Designing a minibinder against PqiC

The target is the membrane integrity-associated transporter subunit PqiC from a Nitrospirota bacterium.

Target sequence: MRSCIILCLLFMSSCSMPETKIYSLYVPAESGSAQSGKQGMVTLRVQSPRYLAQPYIAHRLSPYQLEISGYAKWESPPADMVRDIFQDALAARFQQVRVSHAAAAGSVALTVNLKRFERVDESYGELELDAEISAADGKNIRRMTVRRKVQLETKDYAGLAKALSSALSEAVREVIAATGSGVE

Starting binder sequence: QYYYPLPYLQDPNAIRRSLRYYLRYYGPQLLDEDGEIDENSEEFQRLFRQYKQYFRQLYEQYKRQQQQ

In silico complex, binder last:
């Protein structure tokens, strides 16, 4: 009975309206360190502008104009997808990963501020995020910005999803490396 | 219509993420006070097994279409 509910909900979504195209990101899990290489606890928080907390596919037409797709959406809001991808990547490097609005005492704290996650003109996907990393003792704070502008292989939303997945993979790798260095 | 790259359909971590997204939208009763899902719960694990079977069926369907 409960098993059929999940399956039924998926089918009902596809039958009810003119079809909305839903796009996903694919960022494969980083190869994890051996268990002996994992250390400590990290607390993860992801922040974003309001429009990135919605499943909107955004298209930057100019510095002053952001267009939202009327027929395509992300599988989940970019802020949620980014948070989950960071969470999974951190789990490969840390003994414990906690998603929280406040850092636990004795944990490294990683705050990610997702700033851009969009198509730019007809040719690029752009990802921009800031990361703030607080050491477990609370005395060292590191800040970094990762910005990637990736040319679309195909000028469509599938090409955008691929470009943003690639950009996010690189950003996650850089931020995770910096976060692991901060556990000293 | 959902677009899933072929490697996504075979990656358990990606499938797990997709289930989290689905439950946040369609299963808010499974969320705790912080909006998080207990992924170690028996209920989540059961749903995850079913969701993996669903994705396996999609993968096999895609493969059959490519062979034609």

Every structure and every statement about binding below comes from computation, not from experiment.

(1) Q29D+Y51R+Q65R is predicted to boost binding over the starting design. In binder helix 3, R51 just reaches the target's E75, whereas the tyrosine has no lasting contact. A positive side chain plausibly suits this acidic neighbor, but so faint a touch hardly explains the gain, and binder positions 29 and 65 hold no steady contact before or after. This variant becomes the current lead.

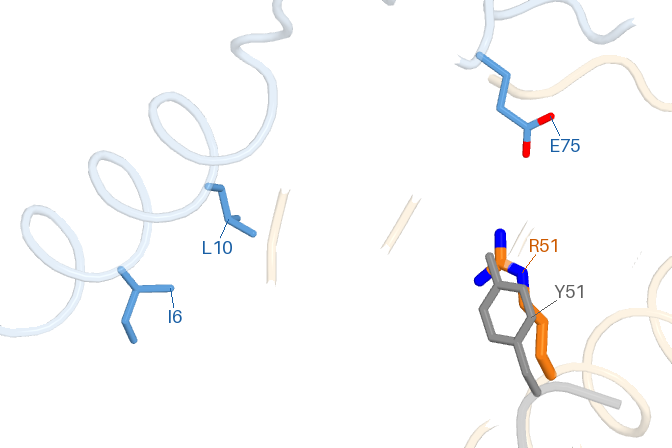
Y51R with target residues I6, L10 and E75, showing the old side chain in gray, the new one in orange and the target's residues in blue. Only one of the repeated predictions is pictured each time, with dashes for its possible hydrogen bonds; some don't hold up in repeat predictions, and the text doesn't count them.

(2) R17P+S18D is predicted to diminish binding sharply. In the current lead, R17 of helix 2 lies against target D84 and I85 and forms a salt bridge with D88, while binder S18 hydrogen-bonds to target E75. The variant cannot be placed reliably on the target. Proline removes the charge and may distort the helix, and aspartate probably repels E75.

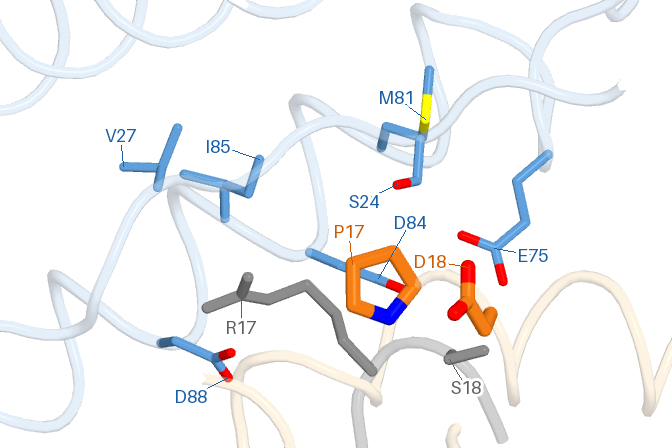
R17P+S18D overlaid on the earlier design's pose, with target E75, D84, I85 and D88.

(3) Y4F+L19F+Y21R is predicted to diminish binding greatly, leaving no dependable model of the complex. Before the swaps, binder Y4 touches target S24 and hydrogen-bonds to E75, binder Y21 rests on target E75, S76, M81 and D84, and binder L19 has no steady partner. Losing the broad ring at position 21 is a plausible cause, though the three effects cannot be separated.

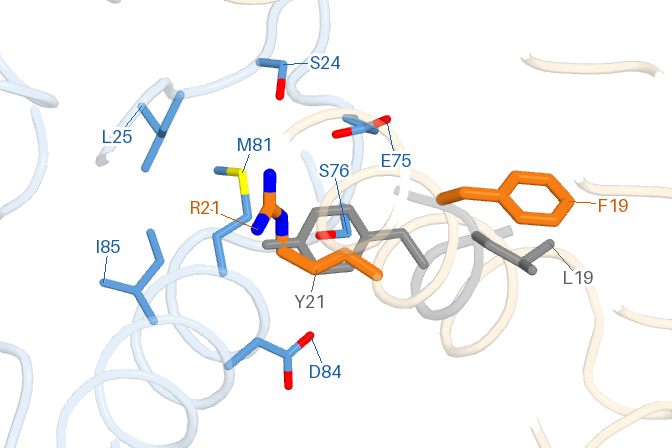
Y21R and L19F, with target residues including E75, S76, M81 and D84.

(4) The pair Y4H+N13R is predicted to diminish binding by a wide margin. Binder N13 only grazes target A29, whereas binder Y4 sits against target S24 and E75. The smaller, more polar histidine may fill that site poorly, but the variant's position is too uncertain to show what either new side chain does.

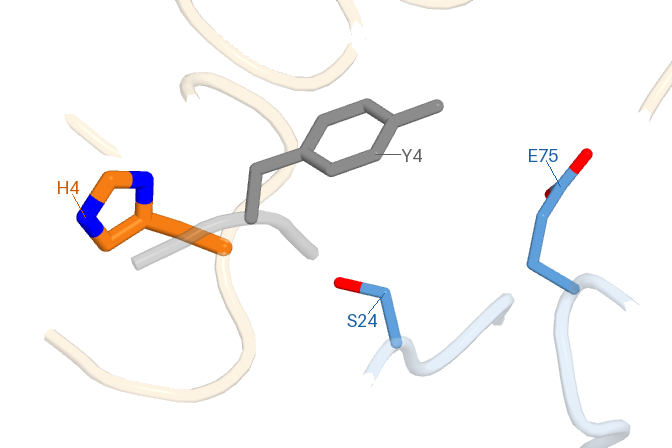
Y4H beside target S24 and E75.

(5) Together, Q1Y+S18K+R24K are predicted to diminish binding severely, and no clear binding mode emerges. Binder Q1 pairs with target T20 and I22 through backbone hydrogen bonds, which tyrosine could in principle keep. The helix 2 swaps seem likelier causes: lysine may be too long to replace S18 beside target E75, and it lacks the forked guanidinium group with which binder R24 engages target D84.

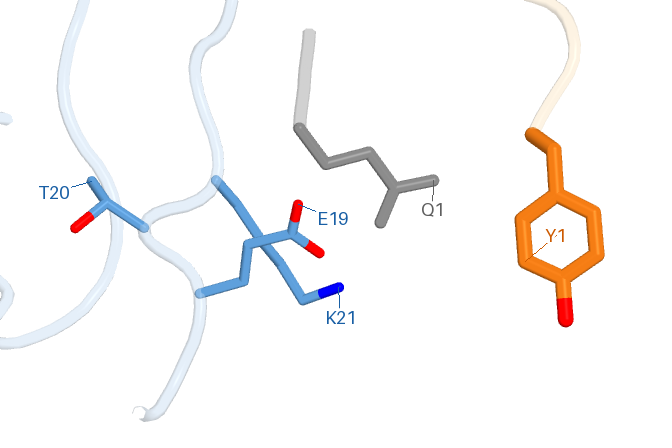
Q1Y superposed on the earlier design's pose, with target E19, T20 and K21.

(6) Y4F+E36K is predicted to boost binding greatly. Binder F4 gives up the tyrosine's hydrogen bond to target E75, but its packing now extends beyond S24 and E75 to the strand residues I22 and Y23. Binder K36 brushes target Q87, where the glutamate has no steady contact. Elsewhere, binder R17 gains a hydrogen bond to the target's V27 backbone, and binder R24 and Y25 settle against target D80 and P77, respectively. Shedding the hydroxyl may let the ring seat better, although the charge reversal could also contribute. Both swaps pass into the current lead.

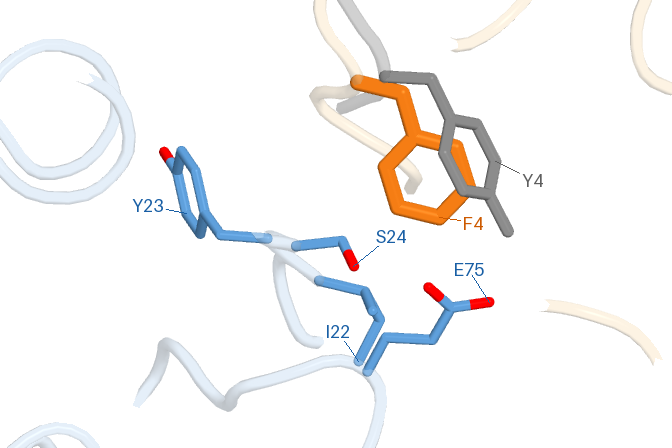
Y4F among target I22, Y23, S24 and E75.

(7) R17Y+R24E+E33W is predicted to diminish binding steeply. Each swap removes a salt bridge of the current lead: binder R17 to target D88, binder R24 to target D84, and binder E33 to target R98. The model finds no convincing arrangement for the variant, probably because the charges no longer match, with the new glutamate facing the target's acidic D80 and D84.

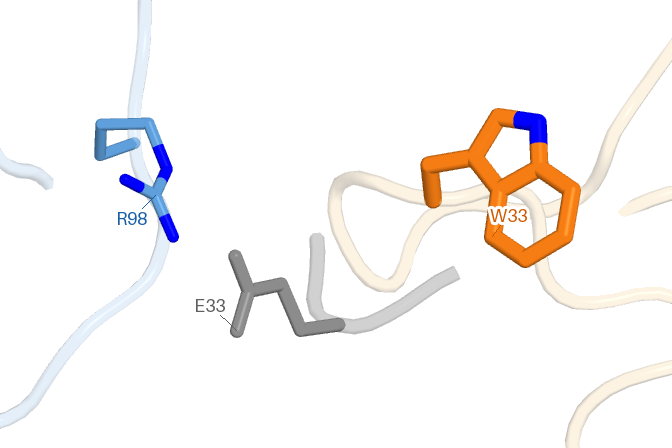
E33W laid over the earlier design's pose, next to target R98.

(8) The combination Q1A+Y21W is predicted to diminish binding substantially. Binder A1 retains backbone bonds to target E19 and I22 but loses the bond to T20 and the packing against E19. Binder W21 keeps the tyrosine's neighbors and adds a hydrogen bond to target D84. However, binder Y8, R24 and E33 lose their respective interactions with target L25, D80 and R98. The larger ring may nudge the binder out of place, so that a local gain costs contacts farther away.

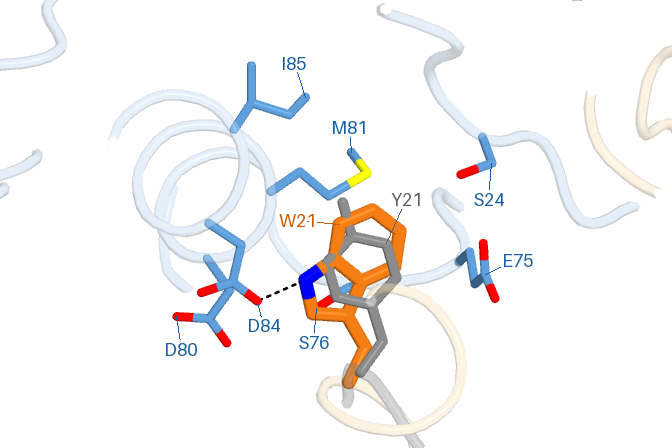
Y21W with target residues including E75, S76, M81 and D84.

(9) R17L+R24H is predicted to diminish binding drastically, and the binder's placement becomes uncertain. Leucine might preserve the contact of binder R17 with target I85, but its side chain cannot bond to the V27 backbone or pair with D88. Histidine, shorter and mostly neutral, is probably a poor substitute for binder R24 opposite target D84.

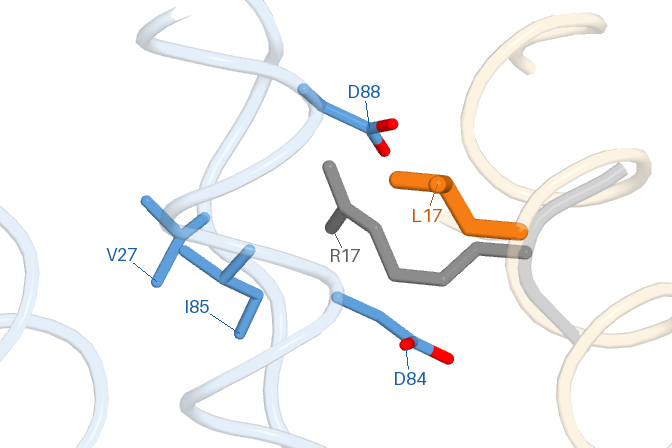
R17L in the earlier design's pose, with target V27, D84, I85 and D88.

(10) Made together, F4Y+S18E+R20P are predicted to diminish binding heavily. The first swap restores the hydroxyl to the ring lying along target I22, Y23 and S24. The second puts an acid where serine bonds to target E75, and the third trades a salt bridge with target D88 for a proline within helix 2. Charge repulsion and helix distortion are both plausible, but there is no trustworthy structure to distinguish them.

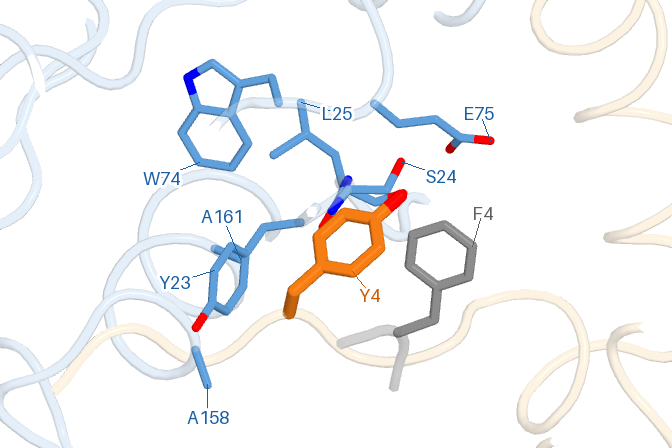
F4Y overlaid on the earlier design's pose, with target Y23, S24, L25 and E75.

(11) R20H+Y21W is predicted to diminish binding markedly. Binder H20 makes no lasting contact, so the arginine's salt bridge to target D88 disappears. Binder W21 again hydrogen-bonds to target D84, and binder Y25 picks up target P55, but the same interactions with target L25, D80 and R98 vanish as in variant 8. This repeated pattern casts suspicion on the shared tryptophan, although it is not tested alone.

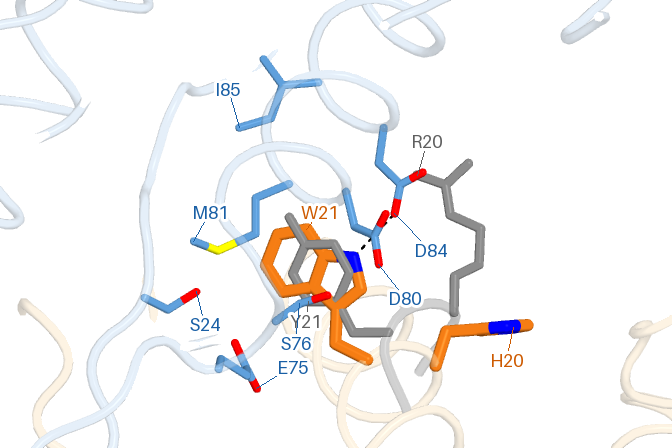
Y21W and R20H, with target E75, S76, D80, M81 and D84.

(12) Q1M+R17K is predicted to diminish binding strongly, with no credible fit to the target. Binder Q1 works largely through its backbone, though it also rests against target E19. Lysine keeps the charge of binder R17 but may be unable to reach target D88 and the V27 backbone at once, as arginine does. Charge alone may therefore be insufficient here, although the methionine could share the blame.

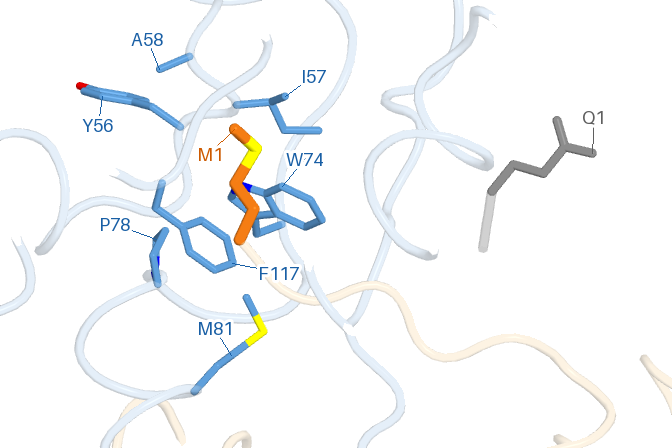
Q1M superposed on the earlier design's pose, with target residues including Y56, W74, P78 and M81.

(13) Y25R+I37P is predicted to boost binding. Binder Y25 lies against target P77 and hydrogen-bonds to D80, whereas its replacement merely skims target E75. Binder position 37 has no steady target contact in either form, but the neighboring K36 now rests against target Q87. Proline may stiffen that loop, and arginine may suit the generally acidic surface nearby; the contacts alone do not account for the gain. The current lead takes on both swaps.

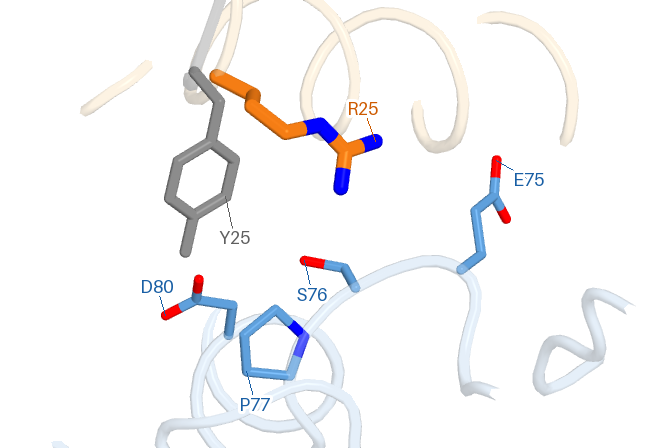
Y25R with target E75, S76, P77 and D80.

(14) The set Y3I+D11V+R20F is predicted to diminish binding sharply. In the current lead, Y3 lies across target K21 and Y23, binder D11 hydrogen-bonds to target Y26, and binder R20 pairs with target D88. The variant has no well-defined position on the target. Its nonpolar side chains cannot supply those polar interactions, and isoleucine probably covers the target strand less well than a ring.

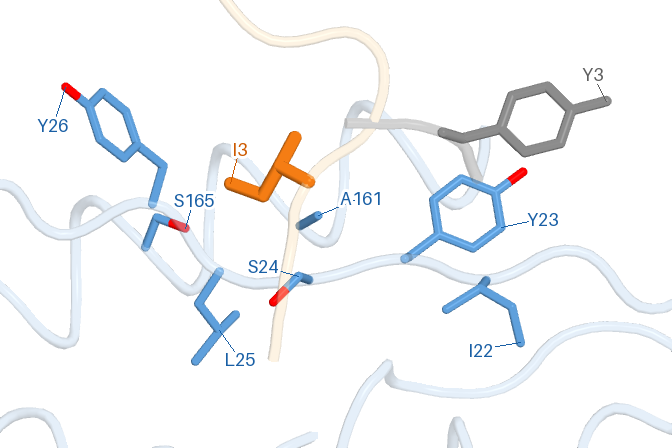
Y3I laid over the earlier design's pose, with target I22, Y23, S24, L25 and Y26.

(15) Y2F+R20I+R51L is predicted to diminish binding greatly, and the modelled complex is unreliable. Phenylalanine could plausibly keep the contact of binder Y2 with target I22. The other swaps remove salt bridges, from binder R20 to target D88 and from binder R51 to target E75, which in the current lead is a full ion pair. Stripping positive charge from beside these acids is the likelier explanation.

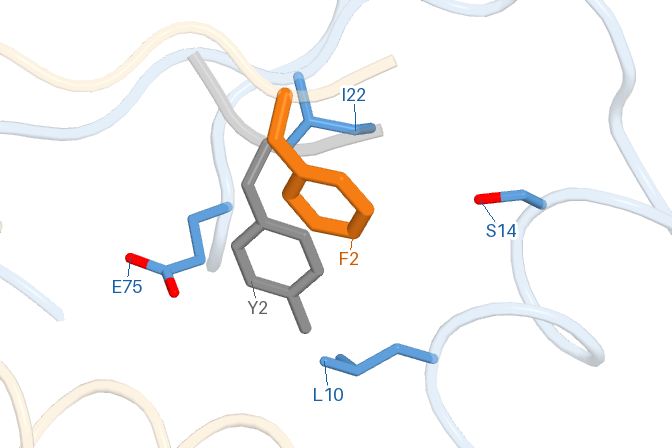
Y2F with target L10, S14, I22 and E75.

(16) In combination, R17E+R25Q+K36R are predicted to diminish binding severely. Binder R25 has only a glancing contact with target E75 to lose, and K36R preserves the charge beside target Q87. R17E, by contrast, turns an attraction to target D88 into a likely repulsion. It is the main suspect, though the variant cannot be positioned well enough to check.

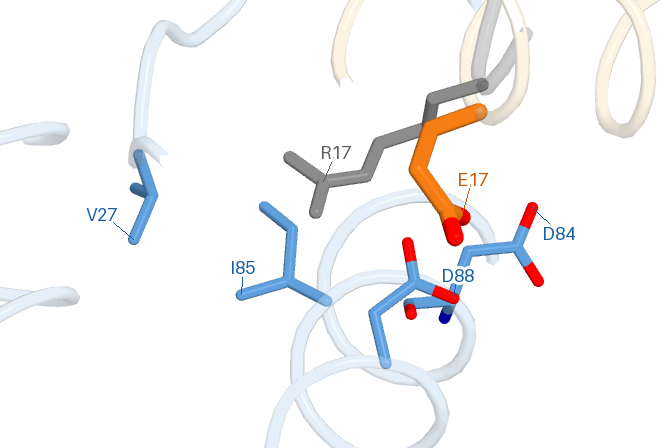
R17E in the earlier design's pose, with target V27, D84, I85 and D88.

(17) R17E+Y21R is predicted to diminish binding by a large margin, and the binder sits differently on the target. Binder R21 leaves the tyrosine's site and takes over the former partners of R17: the target's V27 backbone, I85 and D88. Binder E17 moves to target P28 and A29 while remaining near the like-charged D88. Recovering the arginine contacts apparently does not offset that repulsion and the lost ring packing on target E75, S76 and M81.

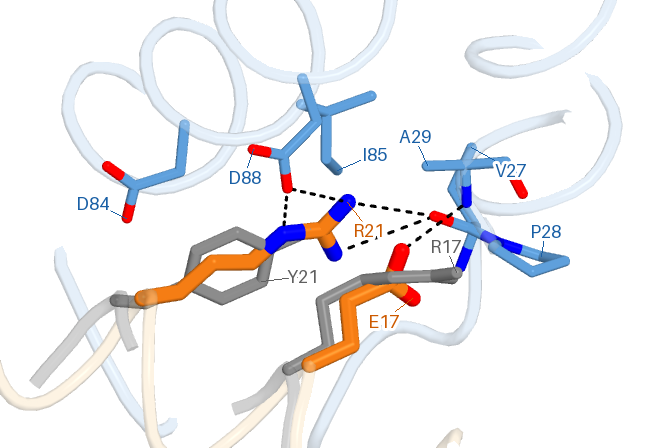
R17E+Y21R with the old binder overlaid on the new pose, beside target V27, P28, A29, D84, I85 and D88.

The best design overall is variant 13, which carries Y4F+Y25R+Q29D+E36K+I37P+Y51R+Q65R and is predicted to bind far better than the starting design.

Final binder sequence: QYYFPLPYLQDPNAIRRSLRYYLRRYGPDLLDEDGKPDENSEEFQRLFRQRKQYFRQLYEQYKRRQQQ

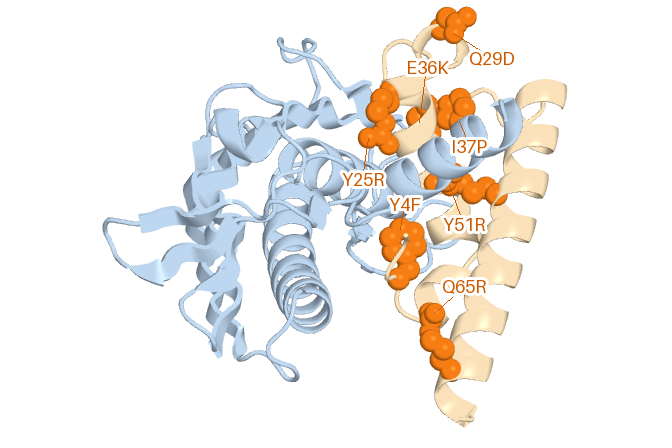
The whole final complex, with the target in pale blue, the binder in pale orange and the side chains that differ from the start as orange spheres.

The predictions favor a binder whose first residues run alongside the target's strand, with Q1 and Y3 bonding to the target backbone and rings at positions 2 to 4 covering target K21 to S24. Phenylalanine is the preferred residue at binder position 4 among those tried. Binder P7, Y8, D11 and A14 surround target Y26, while Y8, the small polar S18 and the positive R51 engage target E75.

Along binder helix 2, the predictions favor arginines at 17, 20 and 24, facing the target's acidic D84 and D88, and tyrosine at 21, lying over target E75, S76 and M81. In the following loop the charges are reversed: the binder's acidic E33 and D34 meet target R98, while binder K36 rests on target Q87.

Because the swaps come in groups, these individual preferences remain inferences. The predictions argue against replacing the arginines at binder positions 17, 20 and 24, even with lysine, against a charged residue at 18, against tryptophan or arginine at 21, and against proline within helix 2.